Engineer: The target is a DUF1413 domain-containing protein from Bacillota, possibly a single domain of it: MPIVKLTLNDEYYEKLKKMAQAEQKSIQDYIRHTIFQIDTIFTPEEAVKRIREENFEIEDEFELPDVYGEDWTIERGPAGVFGKKFFNYVNAHPDLGIKFKDMGKYGRRAVYRIVKKDD

The starting binder is an antibody Fv: VH: QVQLVQSGAEVKKPGSSVKVSCKASGGDFSRYVYNWVRQAPGQGLEWMGGITANNGRTNYAQKFQGRVTITADKSTSTAYMELSSLRSEDTAVYYCARAPRKRKVPERYLDVWGQGTTVTVSS VL: QSVLTQPPSASGTPGQRVTISCSGSSSNLEDTPVNWYQQLPGTAPKLLIYDDDKRPSGVPDRFSGSKSGTSASLAISGLQSEDEADYYCAAWDESLREAVFGGGIKLTVL

Modelled complex:
């Protein structure tokens, strides 16, 4: 079993330690969980793929949990990180025809809308 | 005059399956999620699952996972619920009900209900 | 037992205002809309209130809904004998990923 050693300055070590503690994990478990969840289904690219599979019409609205359905297995903290990644992704790619609408009635869930694609 | 009309009452033996139909009229079938809710005699309402009519995506309550199959046929504007491995405690009235898909996701309110289908499971 | 908790019964006299309660949790009522259903004896449920406080067309304005935190209420003013029914609150539960109903409350009009 290979071992990887990483030297961090005190500032970054304490930051990493606090991040791992917030999730009730060791530093090593936090690193493994965070890095290897890059292969998870909770990415902007996978979300767009799932949105296309929904066959939405122009002006249809959605939230990410509804697009994932039973596959929405992500925890609340990481879900917030993913939600921000998706928001930034759709804003950077207006050609996708997906626009942020609002945070919904309770101000906690991003609502998106299908719009006409730009030329 | 949106209406959901369900198939008639059924009497079934334990271990068998039942398939209930729910025909929609007066609306755009594809714009809704069709839900199934049951009610045992003298008991409350219990959500079983639903299907998004436009793409066939299903969501099932964990209690029924593996026993329930919900389908939709756009050409006939009909949703179906099949419950397998029936037991006496599955004796209930089974309702279909629809939720709008388009507005304020998730739209979870059931705005139109079918008349109900009584399923009796007895030896 | 029920994810949403309702008292089993309530009563009132004609003309009174009655309030029917529903208690939930942070996984449902706090962040998702509450809906209310009326079930008259021997009939299918009917949507009474949606999105916390909105009435569908055809529902009298003496029915009103409210929600605060994890608690929701259905108020019926000017109580009538025809209001004698079972009342269910309902919501989406994000932890279970299921629609959930209260146990129902039987309203008797005396």
């Amino acid at each position: 079993m290979p071992i990887v050693k990483l030297t961090l300055n005190d500032e970054y070590y304490e930051k990493l330690k606090k991040m791992a503690q917030a999730e009730q994990k060791s530093i090593q478990d936090y690193i493994r969980h965070t890095i290897f969840q890059i292969d998870t289904i909770f990415t902007p690219e996978e979300a767009v793929k799932r949105i296309r599979e929904e066959n939405f019409e122009i002006e249809d609205e959605f939230e990410l949990p509804d697009v994932y359905g039973e596959d929405w297995t992500i925890e609340r903290g990481p879900a917030g990180v993913f939600g921000k990644k998706f928001f930034n992704y759709v804003n950077a790619h207006p050609d996708l025809g997906i626009k942020f609408k609002d945070m919904g009635k309770y101000g906690r869930r991003a609502v998106y809308r299908i719009v006409k694609k730009d030329d | 005059q949106v209406q959901l009309v369900q198939s008639g009452a059924e009497v079934k033996k334990p271990g068998s399956s039942v398939k209930v139909s729910c025909k929609a009229s007066g609306g755009d079938f594809s714009r809704y999620v069709y839900n199934w809710v049951r009610q045992a005699p003298g008991q409350g309402l219990e959500w079983m699952g639903g299907i998004t009519a436009n793409n066939g995506r299903t969501n099932y309550a964990q209690k029924f996972q593996g026993r329930v199959t919900i389908t939709a046929d756009k050409s006939t504007s009909t949703a179906y619920m099949e419950l397998s491995s029936l037991r006496s405690e599955d004796t209930a009235v089974y309702y279909c009900a629809r939720a709008p898909r388009k507005r304020k996701v998730p739209e979870r309110y059931l705005d139109v209900w079918g008349q109900g289908t009584t399923v009796t499971v007895s030896s | 037992q029920s994810v949403l908790t309702q008292p089993p019964s309530a009563s009132g006299t004609p003309g009174q205002r009655v309030t029917i309660s529903c208690s939930g949790s942070s996984s449902n009522l706090e962040d998702t809309p509450v809906n209310w259903y009326q079930q008259l004896p021997g009939t299918a449920p009917k949507l009474l209130i949606y999105d916390d406080d909105k009435r569908p067309s055809g529902v009298p304005d003496r029915f009103s809904g409210s929600k605060s935190g994890t608690s929701a209420s259905l108020a019926i003013s000017g109580l009538q004998s025809e209001d004698e029914a079972d009342y269910y609150c309902a919501a989406w539960d994000e932890s279970l990923r299921e629609a959930v109903f209260g146990g129902g409350i039987k309203l008797t009009v005396l």

HC and LC denote its heavy and light chains, each numbered sequentially rather than by an antibody scheme. What is the site like?

Analyst: It is largely acidic. The target presents Glu54 and Asp66 on helices, Glu59, Asp60 and Glu61 in a strand, and Glu57 and Glu63 in loops. Another loop supplies Lys105, Tyr106, Arg108 and Arg109. All structures and binding outcomes here are computational predictions, not observations.

Engineer: Were the binder to carry HC K104A, how would it fare against the starting design?

Analyst: Likely better, so it becomes the parent, the best design so far. The start has no reliable pose for comparison, but Ala104 in CDR-H3 lightly brushes target Glu61, Phe62, Glu63, Asp66 and Val111. Lysine's charge should suit those acids, so its length may be the problem.

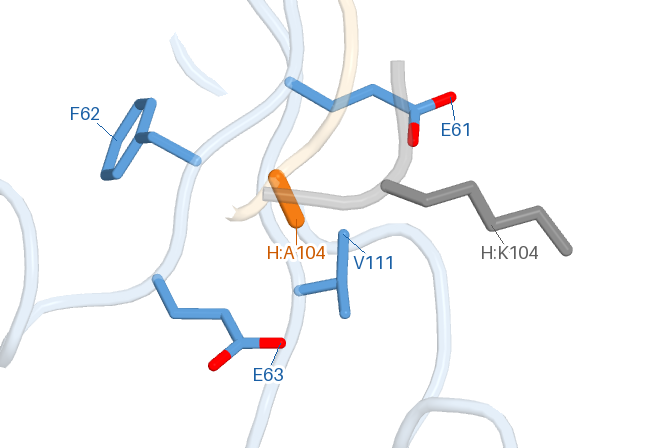
HC K104A beside target Glu61, Phe62, Glu63 and Val111, with the old side chain gray, the new one orange and target residues blue. Each close-up shows one of several predicted models, with close polar atoms joined by dashes; the text follows the consensus of the predictions, so the two can differ.

Engineer: Is complex formation favoured or disfavoured by HC A104S?

Analyst: Neither, in the prediction, so Ala104 stays. Serine replaces alanine's glancing contacts with a backbone hydrogen bond to target Glu61. LC Asp31 gains a salt bridge to target Arg76, while HC Arg31 stops resting against target Glu57. Either small residue seems to fit.

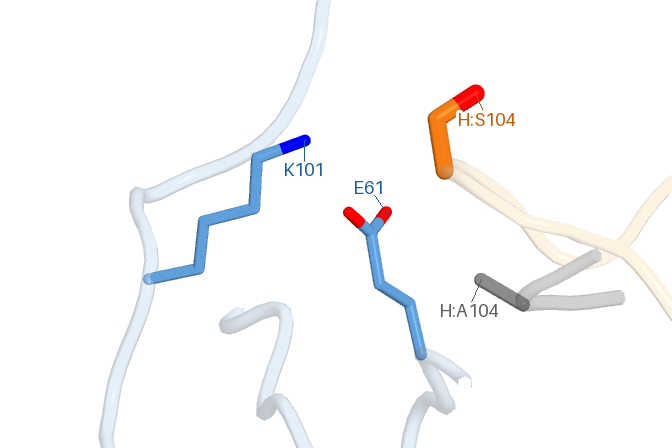
HC A104S with target Glu61 and Lys101.

Engineer: What is the expected effect of HC N55D?

Analyst: It is expected to diminish binding sharply. HC Asn55, in CDR-H2, hydrogen-bonds to both the backbone and side chain of target Glu54, whereas the candidate cannot be placed reliably. Aspartate lacks the amide donor and probably repels that glutamate.

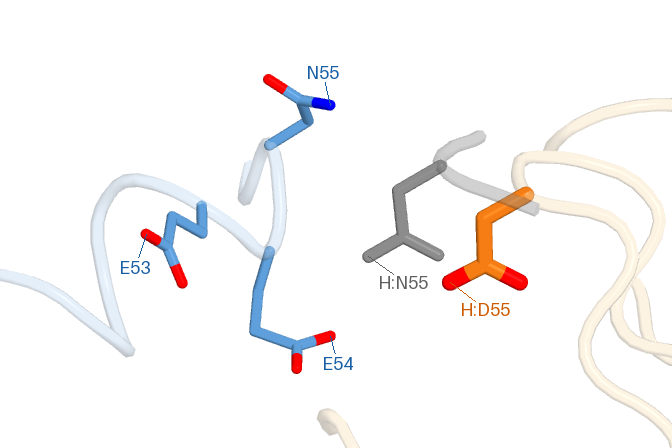
HC N55D with target Glu53, Glu54 and Asn55.

Engineer: Is LC P33M predicted to be the better binder?

Analyst: No, it is predicted worse. Pro33 in CDR-L1 lies against target Tyr106, and with methionine the pose becomes uncertain. A compact, rigid ring may suit the aromatic surface better than a flexible chain.

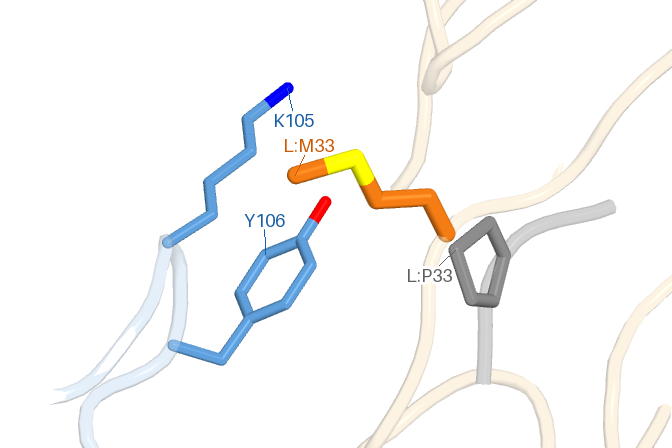
LC P33M with target Lys105 and Tyr106.

Engineer: If HC V105R were made, would binding suffer?

Analyst: No, it is predicted to hold about steady, and Val105 stays. This CDR-H3 valine sits against target Asp66, while arginine finds no lasting partner, and HC Arg31 loses its packing with target Glu57. The contacts don't explain why these losses cost so little.

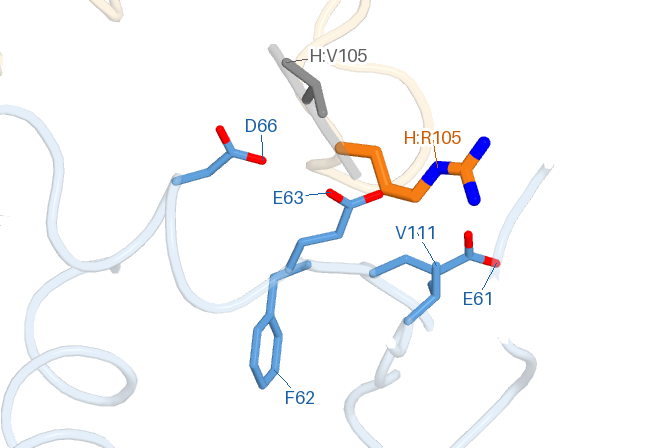
HC V105R with target Glu61, Phe62, Glu63, Asp66 and Val111.

Engineer: How would HC R57S fare relative to the parent?

Analyst: Likely far worse. Arg57 in CDR-H2 presses against target Glu54, forms a salt bridge with it and hydrogen-bonds to the backbone of target Asp66. Serine gives no dependable pose, presumably because it has neither the charge nor the reach.

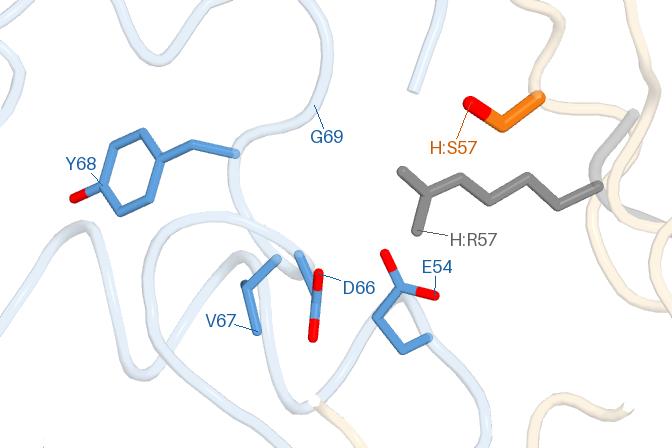
HC R57S with target Glu54, Asp66, Val67, Tyr68 and Gly69.

Engineer: Does LC E30G favour or disfavour the complex?

Analyst: Neither, as modelled, so the parent keeps Glu30. This CDR-L1 residue only grazes target Tyr106 and Arg108, and glycine still grazes Arg108. LC Asp31 loses its packing against that arginine, while HC Asn54 gains a hydrogen bond to the backbone of target Glu54. The Glu30 side chain appears dispensable.

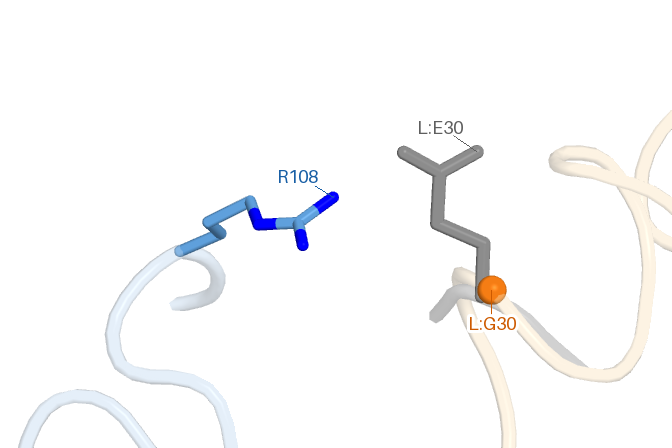
LC E30G with target Arg108.

Engineer: Briefly, what should HC N54Y do to binding?

Analyst: It is expected to diminish it. Asn54 in CDR-H2 hydrogen-bonds to the backbone of target Asn55, and with tyrosine no clear binding arrangement emerges. The bulky ring probably cannot put a donor where the amide does.

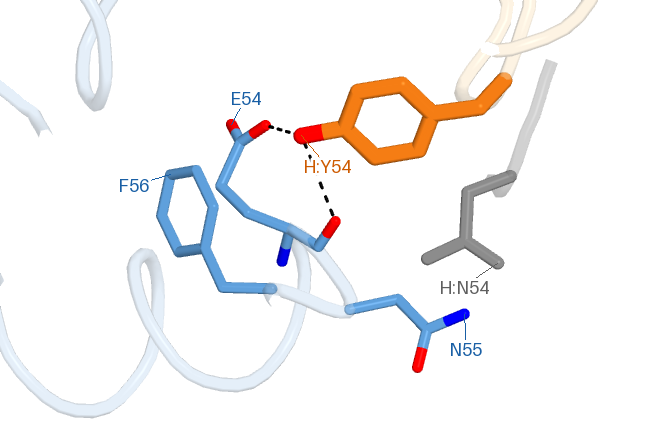
HC N54Y with target Glu54, Asn55 and Phe56.

Engineer: Is the HC R101Q candidate predicted to bind better?

Analyst: No, it is predicted far worse. Arg101 in CDR-H3 makes a salt bridge with target Glu54, hydrogen-bonds to its backbone and leans on target Phe56. Glutamine leaves the pose unresolved. It can still donate hydrogen bonds, which suggests that charge and length matter.

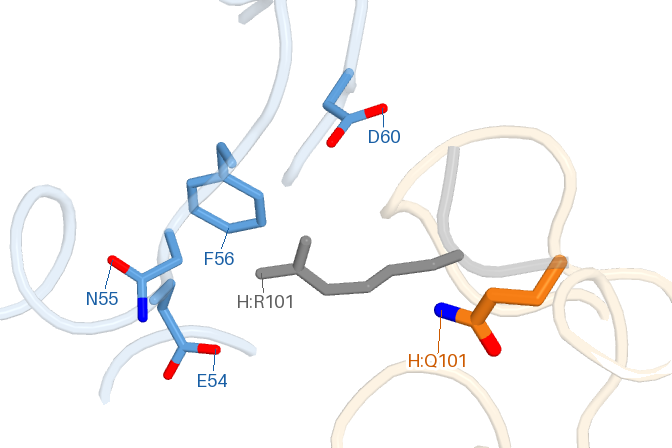
HC R101Q with target Glu54, Asn55, Phe56 and Asp60.

Engineer: Would binding suffer with HC R57Y?

Analyst: Yes, predicted binding suffers, and the placement becomes doubtful. Tyrosine could in principle replace some of arginine's packing and hydrogen bonding, but not its salt bridge to target Glu54, which is the likely shortfall.

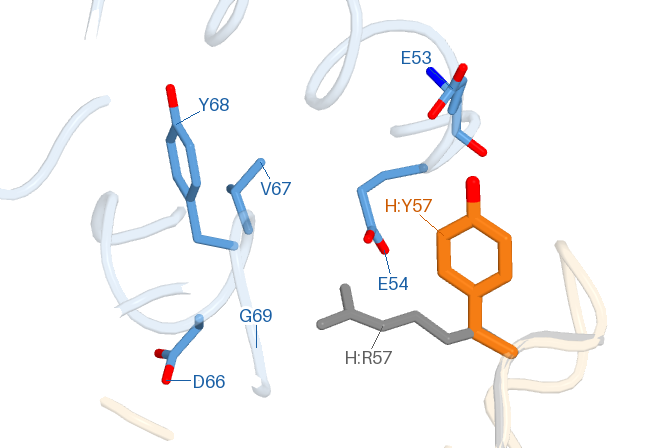
HC R57Y with target Glu53, Glu54 and Asp66 through Gly69.

Engineer: Were the binder to carry HC R101L, how would it compare?

Analyst: Likely worse than the parent, with no trustworthy pose. Leucine might suit target Phe56, but its side chain can make neither of arginine's polar links to target Glu54. Hydrophobic contact alone seems insufficient.

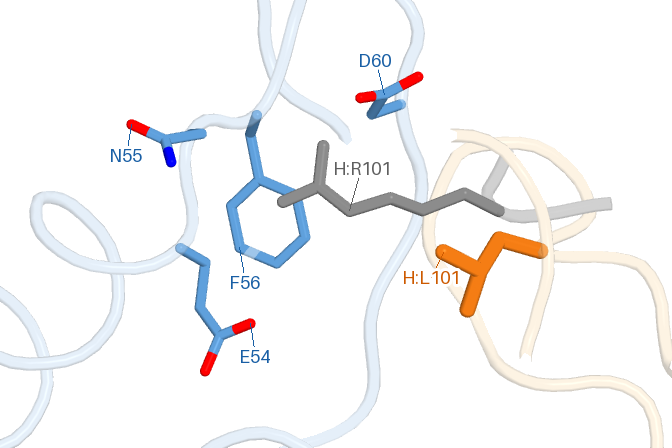
HC R101L with target Glu54, Asn55, Phe56 and Asp60.

Engineer: Is complex formation favoured or disfavoured by HC N54Q?

Analyst: Favoured, by prediction, and this candidate becomes the parent, retaining HC Ala104. Gln54 hydrogen-bonds to the backbone of target Asn55 just as asparagine does, so the contacts don't explain the gain. The extra methylene may let the amide reach more comfortably.

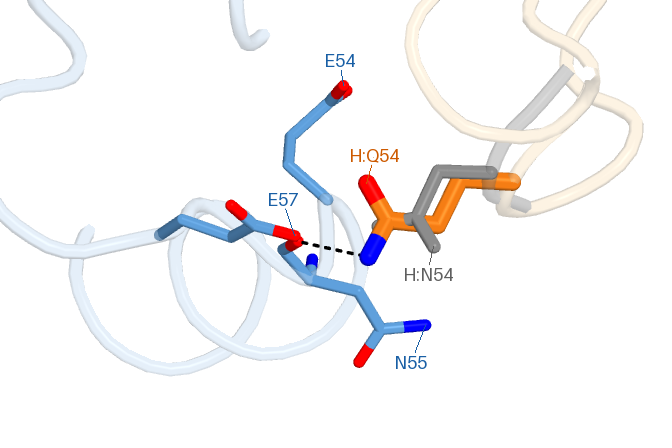
HC N54Q with target Glu54, Asn55 and Glu57.

Engineer: What effect is expected from HC R57W?

Analyst: Binding is expected to fall steeply. In this parent, Arg57 keeps its packing and salt bridge with target Glu54 and hydrogen-bonds to the backbone of target Val67. Tryptophan yields no settled pose. Small and large neutral replacements both lose ground, pointing to a need for arginine's charge and shape.

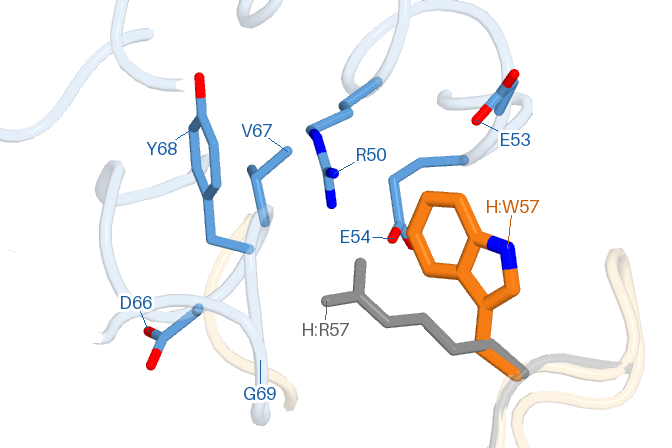
HC R57W with target Arg50, Glu53, Glu54 and Asp66 through Gly69.

Engineer: Is HC Q54T predicted to be the better binder?

Analyst: No, it is predicted worse. Threonine merely skims target Asn55, losing glutamine's hydrogen bond, and HC Asn55 and Arg57 no longer pack against target Glu54. The short, branched side chain may fail to reach and also unsettle its neighbours.

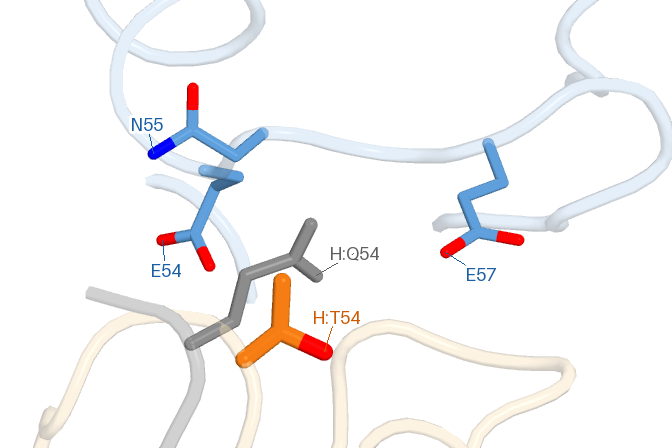
HC Q54T with target Glu54, Asn55 and Glu57.

Engineer: If HC Q54L were made, would binding suffer?

Analyst: Yes, modelled binding weakens. Leucine rests against target Asn55 without the hydrogen bond. HC Asn55 loses its packing against target Glu54 and its bond to that residue's backbone, and HC Arg31 loses its packing with target Glu57. Similar bulk apparently cannot replace the amide.

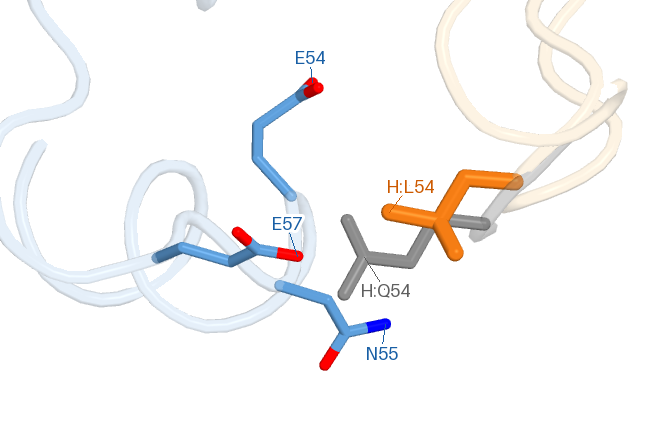
HC Q54L with target Glu54, Asn55 and Glu57.

Engineer: How would HC P106R fare against the parent?

Analyst: Likely far better, and the change is kept. Pro106 in CDR-H3 has no persistent target contact, whereas arginine forms a salt bridge with target Glu63 and packs against both it and target Arg109. HC Lys102 now lies against target Glu59, and HC Ala104 settles onto target Phe62 and Glu63. These gains seem to outweigh the nearby positive charge of Arg109.

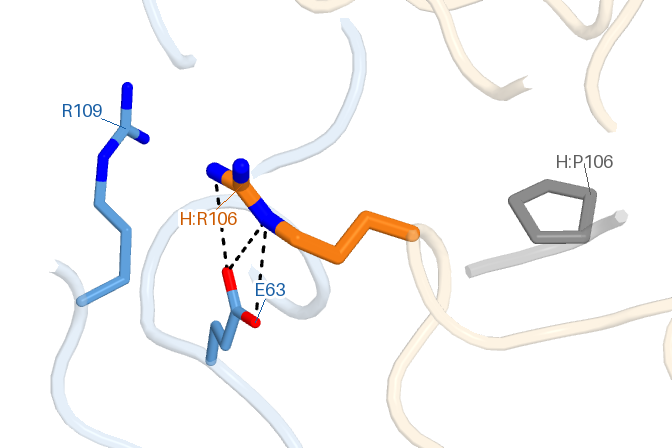
HC P106R with target Glu63 and Arg109.

Engineer: Which candidate ranks highest overall?

Analyst: HC N54Q/K104A/P106R, which has a confidently modelled interface and is predicted to bind far better than the start: VH: QVQLVQSGAEVKKPGSSVKVSCKASGGDFSRYVYNWVRQAPGQGLEWMGGITAQNGRTNYAQKFQGRVTITADKSTSTAYMELSSLRSEDTAVYYCARAPRKRAVRERYLDVWGQGTTVTVSS VL: QSVLTQPPSASGTPGQRVTISCSGSSSNLEDTPVNWYQQLPGTAPKLLIYDDDKRPSGVPDRFSGSKSGTSASLAISGLQSEDEADYYCAAWDESLREAVFGGGIKLTVL

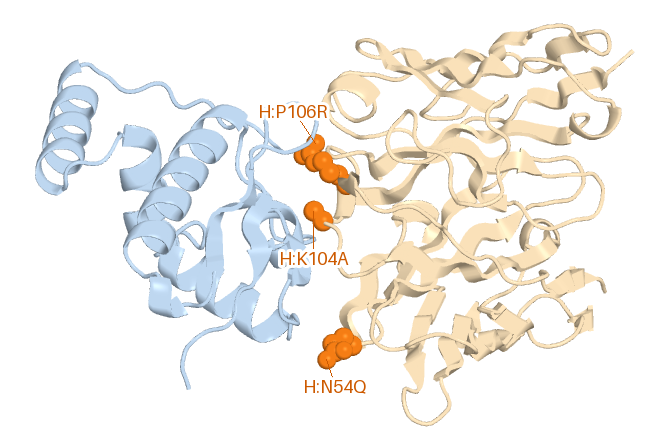
The whole final complex, with the target pale blue, the binder pale orange and the side chains of HC N54Q/K104A/P106R as orange spheres.

Engineer: What does this target want from a binder?

Analyst: The predictions favour well-placed positive charges and hydrogen-bond donors facing its acids. Target Glu54 is central, engaged by HC Asn55, Arg57 and Arg101. HC Arg106 pairs with target Glu63, and HC Arg31 with target Glu57 and Asp60. Added charge is not enough by itself, since arginine at HC 105 brings no gain. HC 104 suits a small residue, and HC 54 an amide, preferably glutamine, although its hydrogen bond is not among the final design's contacts.

The target's basic loop is met by acids, with LC Asp31 on target Arg108 and LC Glu94 on target Arg109, though neither is varied here. LC Pro33 supplies a compact surface for target Tyr106.

The predictions argue against an acid at HC 55, neutral replacements for HC Arg57 or Arg101, lysine at HC 104, losing the amide at HC 54, and methionine at LC 33.